The starting design is an antibody Fv modelled against a phage protein from Pithoviruses.

Target sequence: MNVYVVISESIKFETSVDVYYNYDDAFKEAKDQMLMEIDRVYGKDSHDDNGVEFQEYSNLLYDDGSISVQYMTIEIIEKEVR

Starting design: VH: DVQLQESGPSLVKPSQTLSLTCSVTGDSVSSKQWSWIRKFPGNRLEYMGYVGSSGNAYYNPSLKSRISITRDTSKNQYYLDLNSVTTEDTATYYCANRPTKYWGQGTLVTVSA VL: DIVLTQSPATLSVTPGNSVSLSCRASQSIVRSAHWYQQKSHESPRLLIKYAYRSLSGIPSRFRGRGRGTRFRLSINSVETEDFGMYFCQQRDILSVTFGGGTKLEIK

In silico complex, binder last:
Amino acid sequence: MNVYVVISESIKFETSVDVYYNYDDAFKEAKDQMLMEIDRVYGKDSHDDNGVEFQEYSNLLYDDGSISVQYMTIEIIEKEVR
Amino acid sequence: DVQLQESGPSLVKPSQTLSLTCSVTGDSVSSKQWSWIRKFPGNRLEYMGYVGSSGNAYYNPSLKSRISITRDTSKNQYYLDLNSVTTEDTATYYCANRPTKYWGQGTLVTVSA
Amino acid sequence: DIVLTQSPATLSVTPGNSVSLSCRASQSIVRSAHWYQQKSHESPRLLIKYAYRSLSGIPSRFRGRGRGTRFRLSINSVETEDFGMYFCQQRDILSVTFGGGTKLEIK
Repeated sequence: MNVYVVISESIKFETSVDVYYNYDDAFKEAKDQMLMEIDRVYGKDSHDDNGVEFQEYSNLLYDDGSISVQYMTIEIIEKEVR
Repeated sequence: DVQLQESGPSLVKPSQTLSLTCSVTGDSVSSKQWSWIRKFPGNRLEYMGYVGSSGNAYYNPSLKSRISITRDTSKNQYYLDLNSVTTEDTATYYCANRPTKYWGQGTLVTVSA
Repeated sequence: DIVLTQSPATLSVTPGNSVSLSCRASQSIVRSAHWYQQKSHESPRLLIKYAYRSLSGIPSRFRGRGRGTRFRLSINSVETEDFGMYFCQQRDILSVTFGGGTKLEIK
């Protein structure tokens, strides 16, 4: 059985680990954390939350399985449960 | 997987516009994000910017007044235009996907009178 | 801007020996440090992403480590095909920068 681990790490807020049975839930969590960090670092008006710019960040997260926002790195890692 | 190939002139005169094409195979230009990177003599790499899946672009602030990155989804190509070049723009130019995992082979562009 | 400083600029090594390459960031990049190899007449090849995650097909003799501002790429038992340039990179949604590189050459 495989699970999906969302690992987020920051210089200030320490490491967070969340575990999911399916990829879509893990991806939603990673995306929500990405948006929150973008808002925190650059402010809510620094980008269009519902627009094309946010979708491009989400596409990058999907393609790379990881993303960095200045002070935070967010990763989605697949692990086999043994 | 994805293959990228740069094409364009190898020699450009100062004050002109440097224009390059990246041809993409194995993936759709419209569905992903695509980058330009250059390597100067002396092995310094500079990330120039990318064009996104929407057609919007991000540019390195150091180049923002001179650079344009665009695409043509019907040809599955994207482009670099760098205006008002000087000899300091002499470099090998690479196209790459946004995560910089897949790179073209690079094309040397010399800016010389 | 985030500046990545690589050291040494040149490393001379006899094949079979091990080396460690350094990359230092001007401010914390957490784990957004990535390592590329570039051999003569080739494009850069991504070896390690996010400090320690090797890409598929990368020999296990390449190992990355580090967090915050200091990162290292280790090459255990250097092979003749390993000679060339090595670059570190940081990636952020708004910024991508590279280090100045380390040349790995035969002693």

Numbering is sequential along each chain. Binder residues are marked VH or VL, and unmarked residues are the target's. All structures and binding changes here are computed, not measured.

The Fv sits across a largely acidic surface. VH meets the helix carrying Glu56, Asn59 and Leu60, while VL Lys49 and VL Arg91 form salt bridges with Asp64. Other VL arginines pair with strand residues Glu9 and Glu75. In CDR-L3, VL Ile93 nestles among Ile38, Tyr57, Ile67 and Val69 and hydrogen-bonds backbone to backbone with Ser68.

Each design is compared with the parent sequence, the best so far. Substitutions carry forward only when their design becomes the parent.

## Design 1

Problem: Say we engineer D92W and L94F into VL. Is the prediction a gain, a loss or no real change in binding?

Solution: A large predicted loss. In the parent, VL Asp92 hydrogen-bonds to the backbone of Val69 and Gln70, and VL Leu94 rests against Tyr42. The variant cannot be placed reliably on the target. Two bulky rings flanking VL Ile93 may crowd CDR-L3.

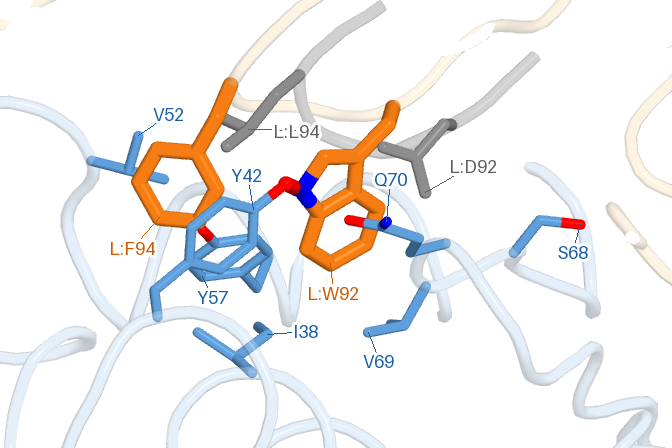
VL D92W and L94F near the target's Tyr42, Val69 and Gln70, with old side chains gray, new ones orange and target residues blue. The close-ups each come from a single predicted structure, whose polar contacts are dashed; some don't hold up in repeat predictions, and the text doesn't count them.

## Design 2

Problem: What would you expect from modelling VH Q33K with VL D92N?

Solution: Expect much weaker binding. VH Gln33, in CDR-H1, lies against Glu56 and hydrogen-bonds to its backbone, while VL Asp92 holds the backbone of Val69 and Gln70. No dependable arrangement emerges once both change, and this pair alone cannot show which matters.

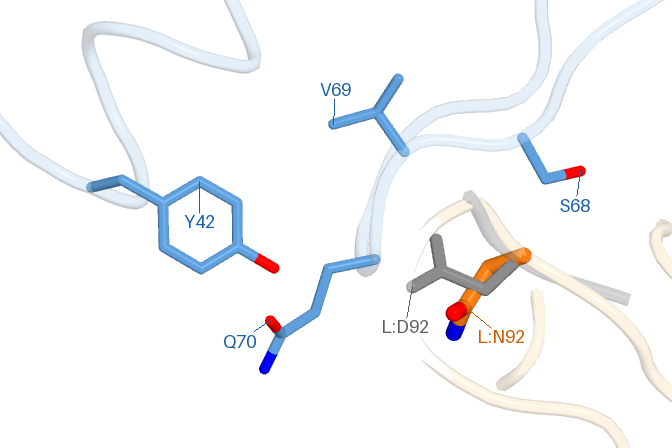
VL D92N beside the target's Ser68, Val69 and Gln70.

## Design 3

Problem: Does predicted binding survive VH Y58K and VL D92N intact?

Solution: Yes, and it improves, making this the parent sequence. In CDR-H2, VH Tyr58 has no lasting contact, whereas VH Lys58 forms a salt bridge with Glu53. VL Asn92 trades the aspartate's hydrogen bonds for contact with Ser68. Adding a positive charge and removing a negative one could both suit this acidic surface.

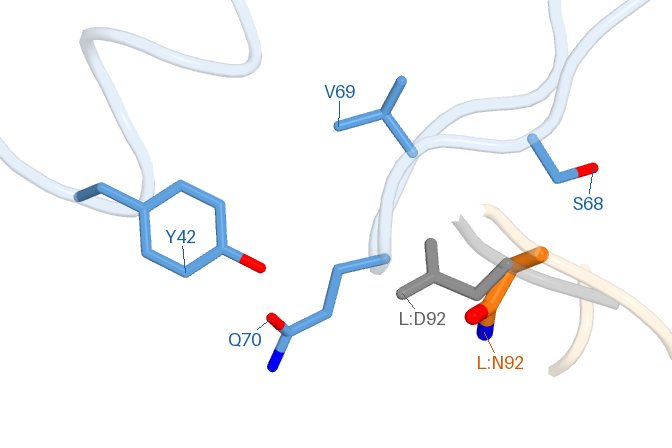
VL D92N with the target's Tyr42, Ser68, Val69 and Gln70.

## Design 4

Problem: Say we put S28T and Y50R into VL. Predicted gain, loss or no real change?

Solution: A predicted loss. VL Thr28 touches Ile11 as the serine does. In CDR-L2, VL Arg50 gains a salt bridge with Glu75 and a hydrogen bond to Ser66, but gives up the tyrosine's contact with Thr73 and hydrogen bond to Asp64. VH Gln33 and VH Ser53 also lose hydrogen bonds to Glu56, which may outweigh the new charge pair.

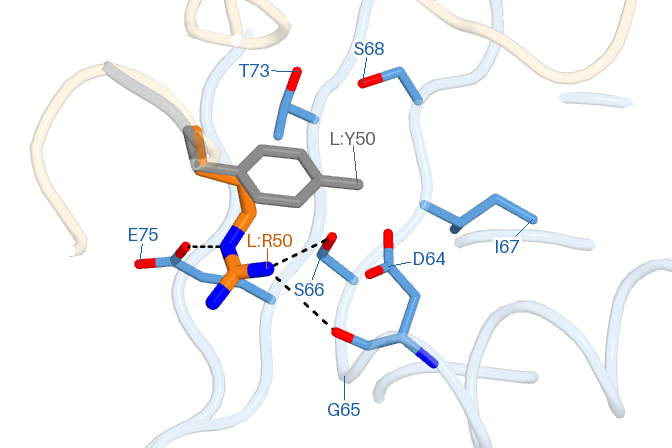
VL Y50R near the target's Asp64, Ser66, Thr73 and Glu75.

## Design 5

Problem: What would you expect from modelling VH S53Q?

Solution: Expect stronger binding, probably, and this becomes the parent sequence. VH Gln53, in CDR-H2, keeps the backbone hydrogen bond to Glu56 and lies against Asn59, but drops the serine's side-chain bonds to both. VH Gln33 also loses some contact with Glu56. These contacts do not readily explain the improvement.

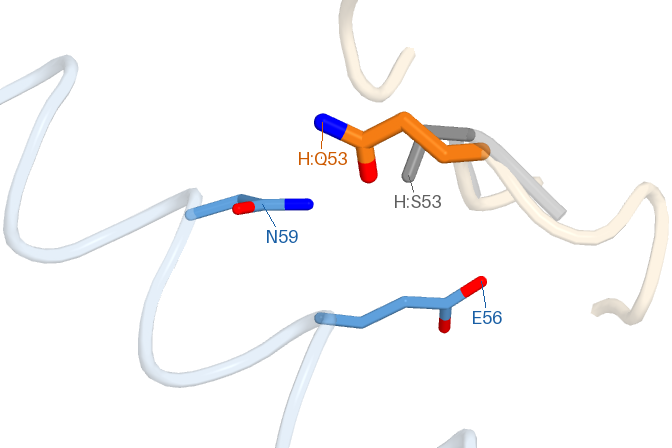
VH S53Q beside the target's Glu56 and Asn59.

## Design 6

Problem: Does predicted binding survive VH Q33R and VL K49N intact?

Solution: No, it weakens sharply. In the parent, VH Gln33 hydrogen-bonds to the Glu56 backbone, and framework residue VL Lys49 grips Asp64 through a salt bridge and a bond to its backbone. The variant's placement is uncertain. Asparagine cannot supply that salt bridge and arginine may be too long, so either could contribute.

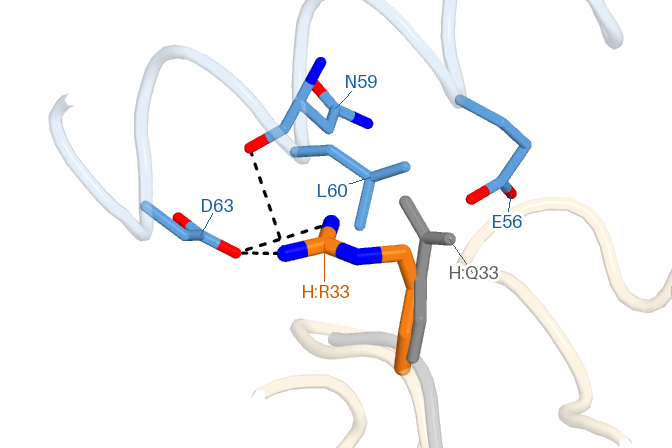
VH Q33R near the target's Glu56, Asn59, Leu60 and Asp63.

## Design 7

Problem: Say we engineer G52Y and R98I into VH. Predicted gain, loss or no real change?

Solution: A large predicted loss. VH Gly52 only grazes Glu56, while VH Tyr52 presses against Glu56 and Leu60. In CDR-H3, VH Ile98 hardly reaches Leu60, where the arginine rests. New contacts form nearby, but the backbone-mediated bonds from VH Gln33 and VH Gln53 to Glu56 disappear, as does VH Lys32's contact with Asp63. The loops seem to sit differently on the helix.

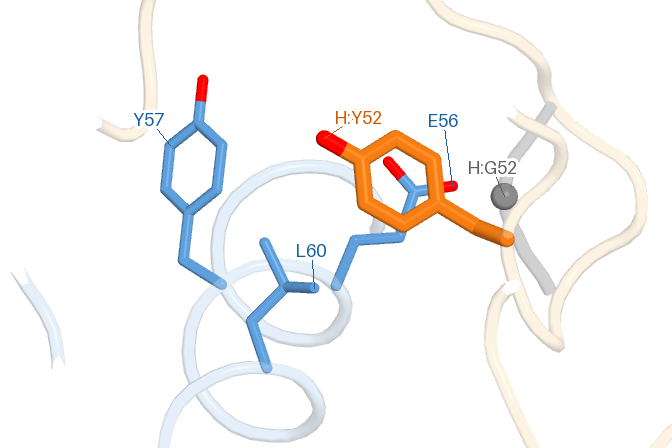
VH G52Y beside the target's Glu56, Tyr57 and Leu60.

## Design 8

Problem: What would you expect from modelling VH Q33K alone?

Solution: Expect much weaker binding. The glutamine hydrogen-bonds to the Glu56 backbone, and with lysine no trustworthy complex emerges. Every design with lysine or arginine here fares this way, suggesting that the site needs the neutral amide's fit despite the acid nearby.

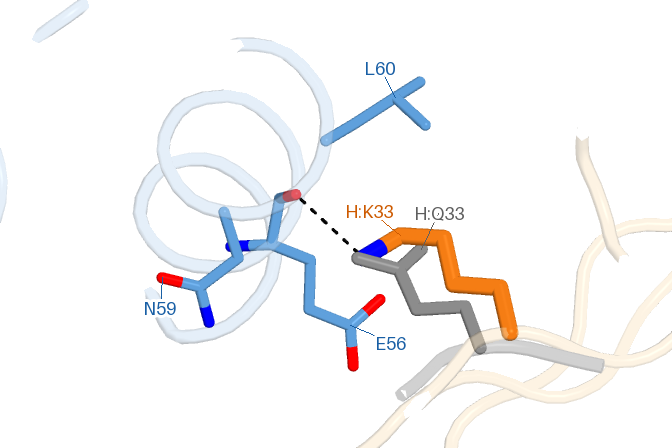
VH Q33K near the target's Glu56, Asn59 and Leu60.

## Design 9

Problem: Does predicted binding survive VH S54T and VL Y52H intact?

Solution: No, it weakens. VH Thr54 retains the serine's contact with Val52 and side-chain hydrogen bond to Glu56, but loses the backbone bond to Glu56. VL His52 gives up the tyrosine's faint contact with Glu75 and Ile77. Threonine's branch may disturb CDR-H2, though the substitutions are not tested separately.

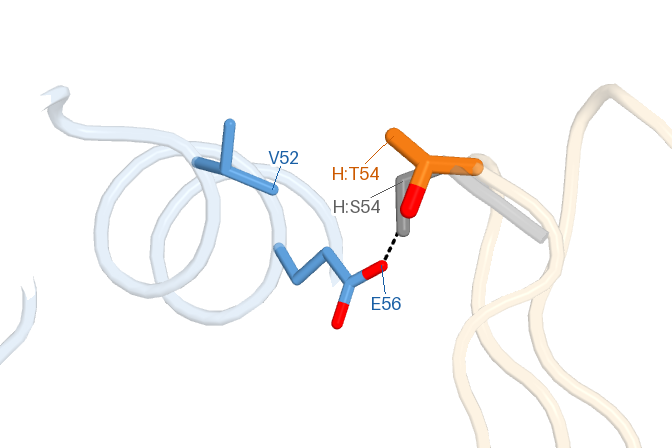
VH S54T beside the target's Val52 and Glu56.

## Design 10

Problem: Say we introduce VH P99V and VL Y50V. Predicted gain, loss or no real change?

Solution: A predicted gain, giving a new parent sequence. VH Val99, in CDR-H3, keeps the proline's contact with Asp64 but leaves Leu60. VL Val50 touches only Glu75, shedding the tyrosine's contacts with Asp64, Ser66 and Thr73. Meanwhile VH Gln33 settles against Glu56 and Leu60, and VL Arg31 gains a backbone hydrogen bond to Thr73. The pair may let neighbouring residues seat better.

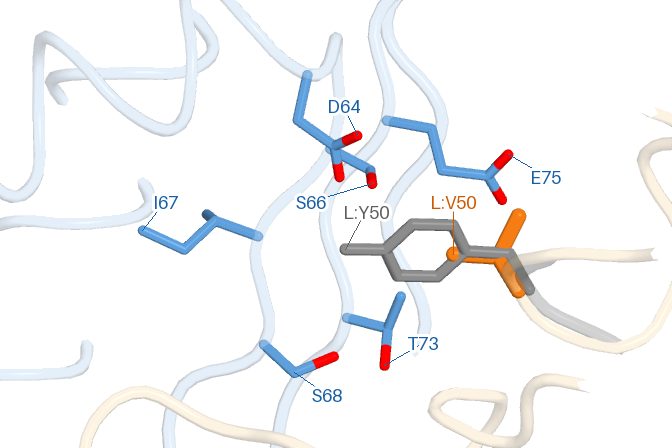
VL Y50V near the target's Asp64, Ser66, Thr73 and Glu75.

## Design 11

Problem: What would you expect from modelling S54D and R98F in VH?

Solution: Expect much weaker binding. VH Asp54 replaces the serine's hydrogen bonds to Glu56 with a negative charge close to that acid, a likely repulsion. VH Phe98 still meets Leu60 but lacks arginine's charge. Hydrogen bonds appear to Asn59 and Gly65, while VL Arg31 loses its bond to Thr73. Either substitution could be costly.

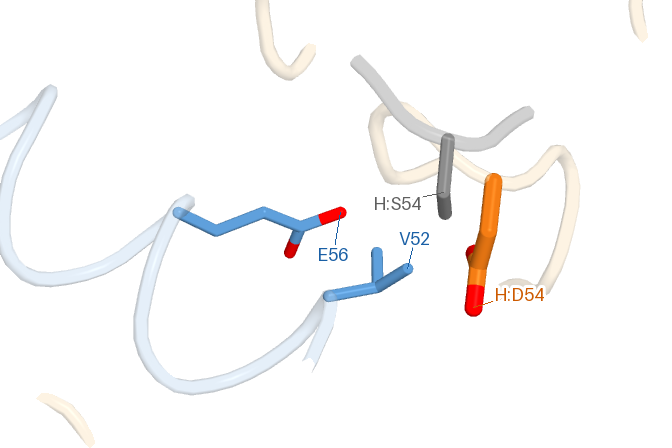
VH S54D beside the target's Val52 and Glu56.

## Design 12

Problem: Does predicted binding survive VH R98I intact?

Solution: No, it weakens greatly. Isoleucine touches Leu60 as arginine does, and VH Gln53 gains a hydrogen bond to Asn59, but VH Gln33 loses its hold on both Glu56 and Leu60. Arginine may help position that glutamine or offset the target's negative charge, which would also fit the phenylalanine result.

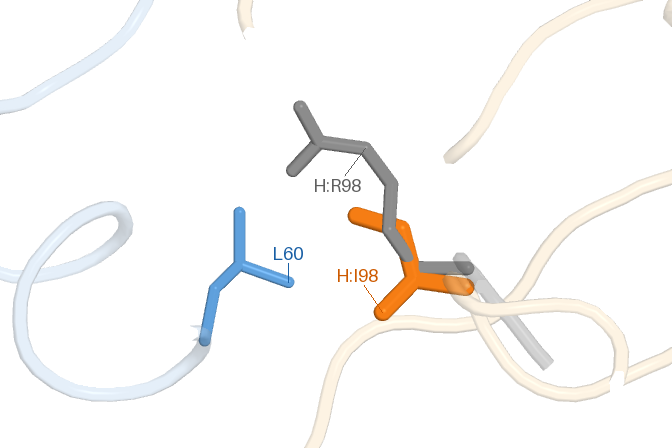
VH R98I beside the target's Leu60.

## Design 13

Problem: Say we engineer N92I into VL. Predicted gain, loss or no real change?

Solution: No real change is predicted, so the parent sequence stays. VL Ile92 extends the asparagine's contact with Ser68 to Val69 and Gln70. However, VL Ser32 loses its hydrogen bond to Ser68 and VH Ser54 leaves Val52, so the effects may cancel.

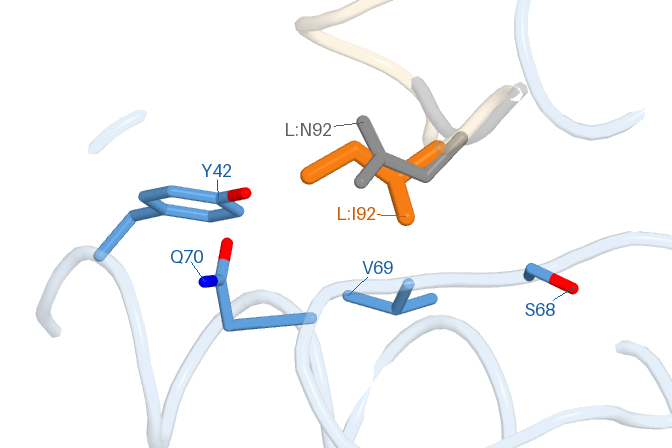
VL N92I beside the target's Ser68, Val69 and Gln70.

## Design 14

Problem: What would you expect from modelling Y52R and L94K in VL?

Solution: Expect stronger binding, probably, and this becomes the parent sequence. VL Arg52 makes no lasting contact, forfeiting the tyrosine's hydrogen bond and packing with Glu75. VL Lys94 lies against Tyr42 as leucine does and adds a hydrogen bond to Tyr57, though VH Ser54 leaves Val52. Lysine's hydrocarbon stem and polar tip seem to suit these tyrosines, but the added charge of either substitution could help.

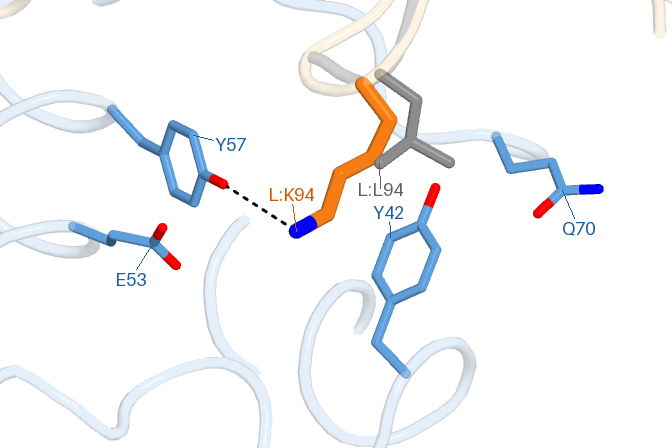
VL L94K near the target's Tyr42, Glu53 and Tyr57.

## Design 15

Problem: Does predicted binding survive VH Q53S and VL K49H intact?

Solution: No, it weakens severely. VH Ser53 keeps the backbone bond to Glu56 but loses the glutamine's packing against Glu56 and Asn59. VL His49, shorter than lysine and mostly uncharged, only brushes Asp64 and Ser66, losing the salt bridge and hydrogen bond to Asp64. Both substitutions plausibly contribute.

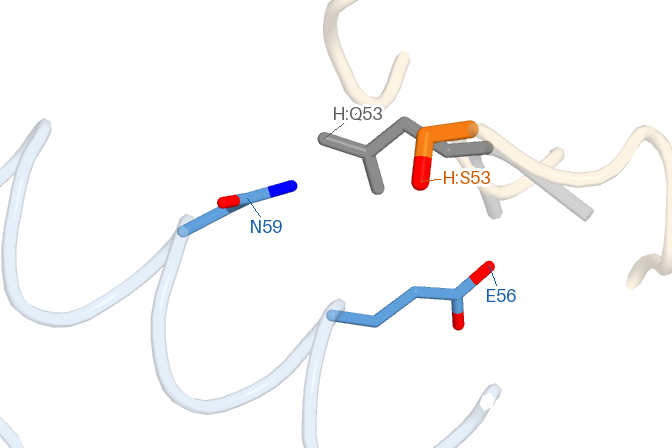
VH Q53S beside the target's Glu56 and Asn59.

## Design 16

Problem: Say we put S28Q and V50K into VL. Predicted gain, loss or no real change?

Solution: A predicted loss. VL Gln28 keeps the contact with Ile11. VL Lys50 leaves the valine's partner, Glu75, to touch Thr73 and hydrogen-bond to Ser68. VL Lys94 gains a salt bridge with Glu53, but VL Val30 and VL Arg31 lose contacts with Thr73, and VH Gln33 stops packing against Glu56. The lysine at VL 50 may displace its neighbours.

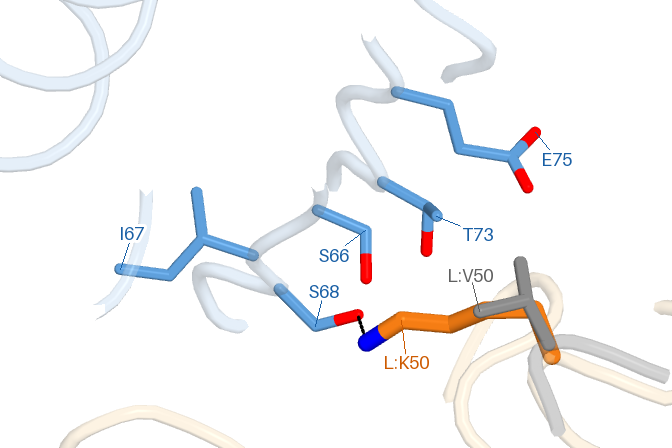
VL V50K near the target's Ser68, Thr73 and Glu75.

## What the target wants

Design 14 is the best overall, with a confidently modelled interface and predicted binding far better than the start. It carries VH S53Q, Y58K and P99V, and VL Y50V, Y52R, D92N and L94K.

Final sequence: VH: DVQLQESGPSLVKPSQTLSLTCSVTGDSVSSKQWSWIRKFPGNRLEYMGYVGQSGNAKYNPSLKSRISITRDTSKNQYYLDLNSVTTEDTATYYCANRVTKYWGQGTLVTVSA VL: DIVLTQSPATLSVTPGNSVSLSCRASQSIVRSAHWYQQKSHESPRLLIKVARRSLSGIPSRFRGRGRGTRFRLSINSVETEDFGMYFCQQRNIKSVTFGGGTKLEIK

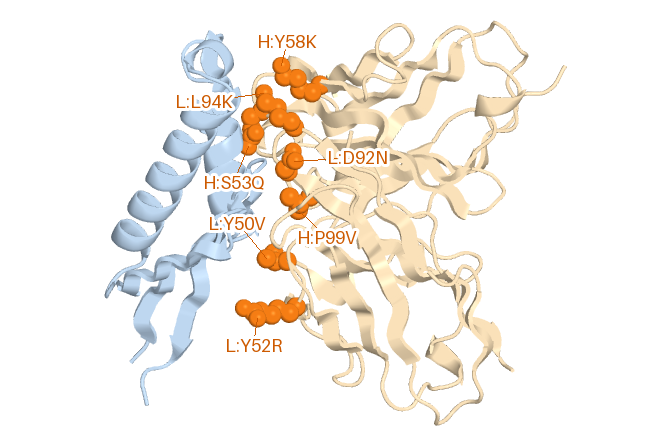
The final complex, with the target pale blue, the binder pale orange and side chains that differ from the start as orange spheres.

Along the helix, the predictions favor glutamine at VH 33 and VH 53 and serine at VH 54, all hydrogen-bonding with Glu56, plus arginine at VH 98 beside Leu60. The best model also pairs VH Lys58 with Glu53, VL Lys49 with Asp64, VL Arg31 and VL Arg67 with Glu9, and VL Arg53 with Glu75.

In CDR-L3, VL Ile93 fills the hydrophobic patch, though it is never varied. VL 92 accepts asparagine or isoleucine, and VL Lys94 reaches Tyr42 and Tyr57. Valines at VH 99 and VL 50 are favored as a pair.

The predictions argue most clearly against lysine at VH 33 and isoleucine at VH 98. Paired substitutions also caution against an acid at VH 54, bulky rings in CDR-L3, replacing VL Lys49 and long basic side chains at VL 50. Positive charge appears to suit this target where it leaves the contacts around Glu56 and Thr73 undisturbed.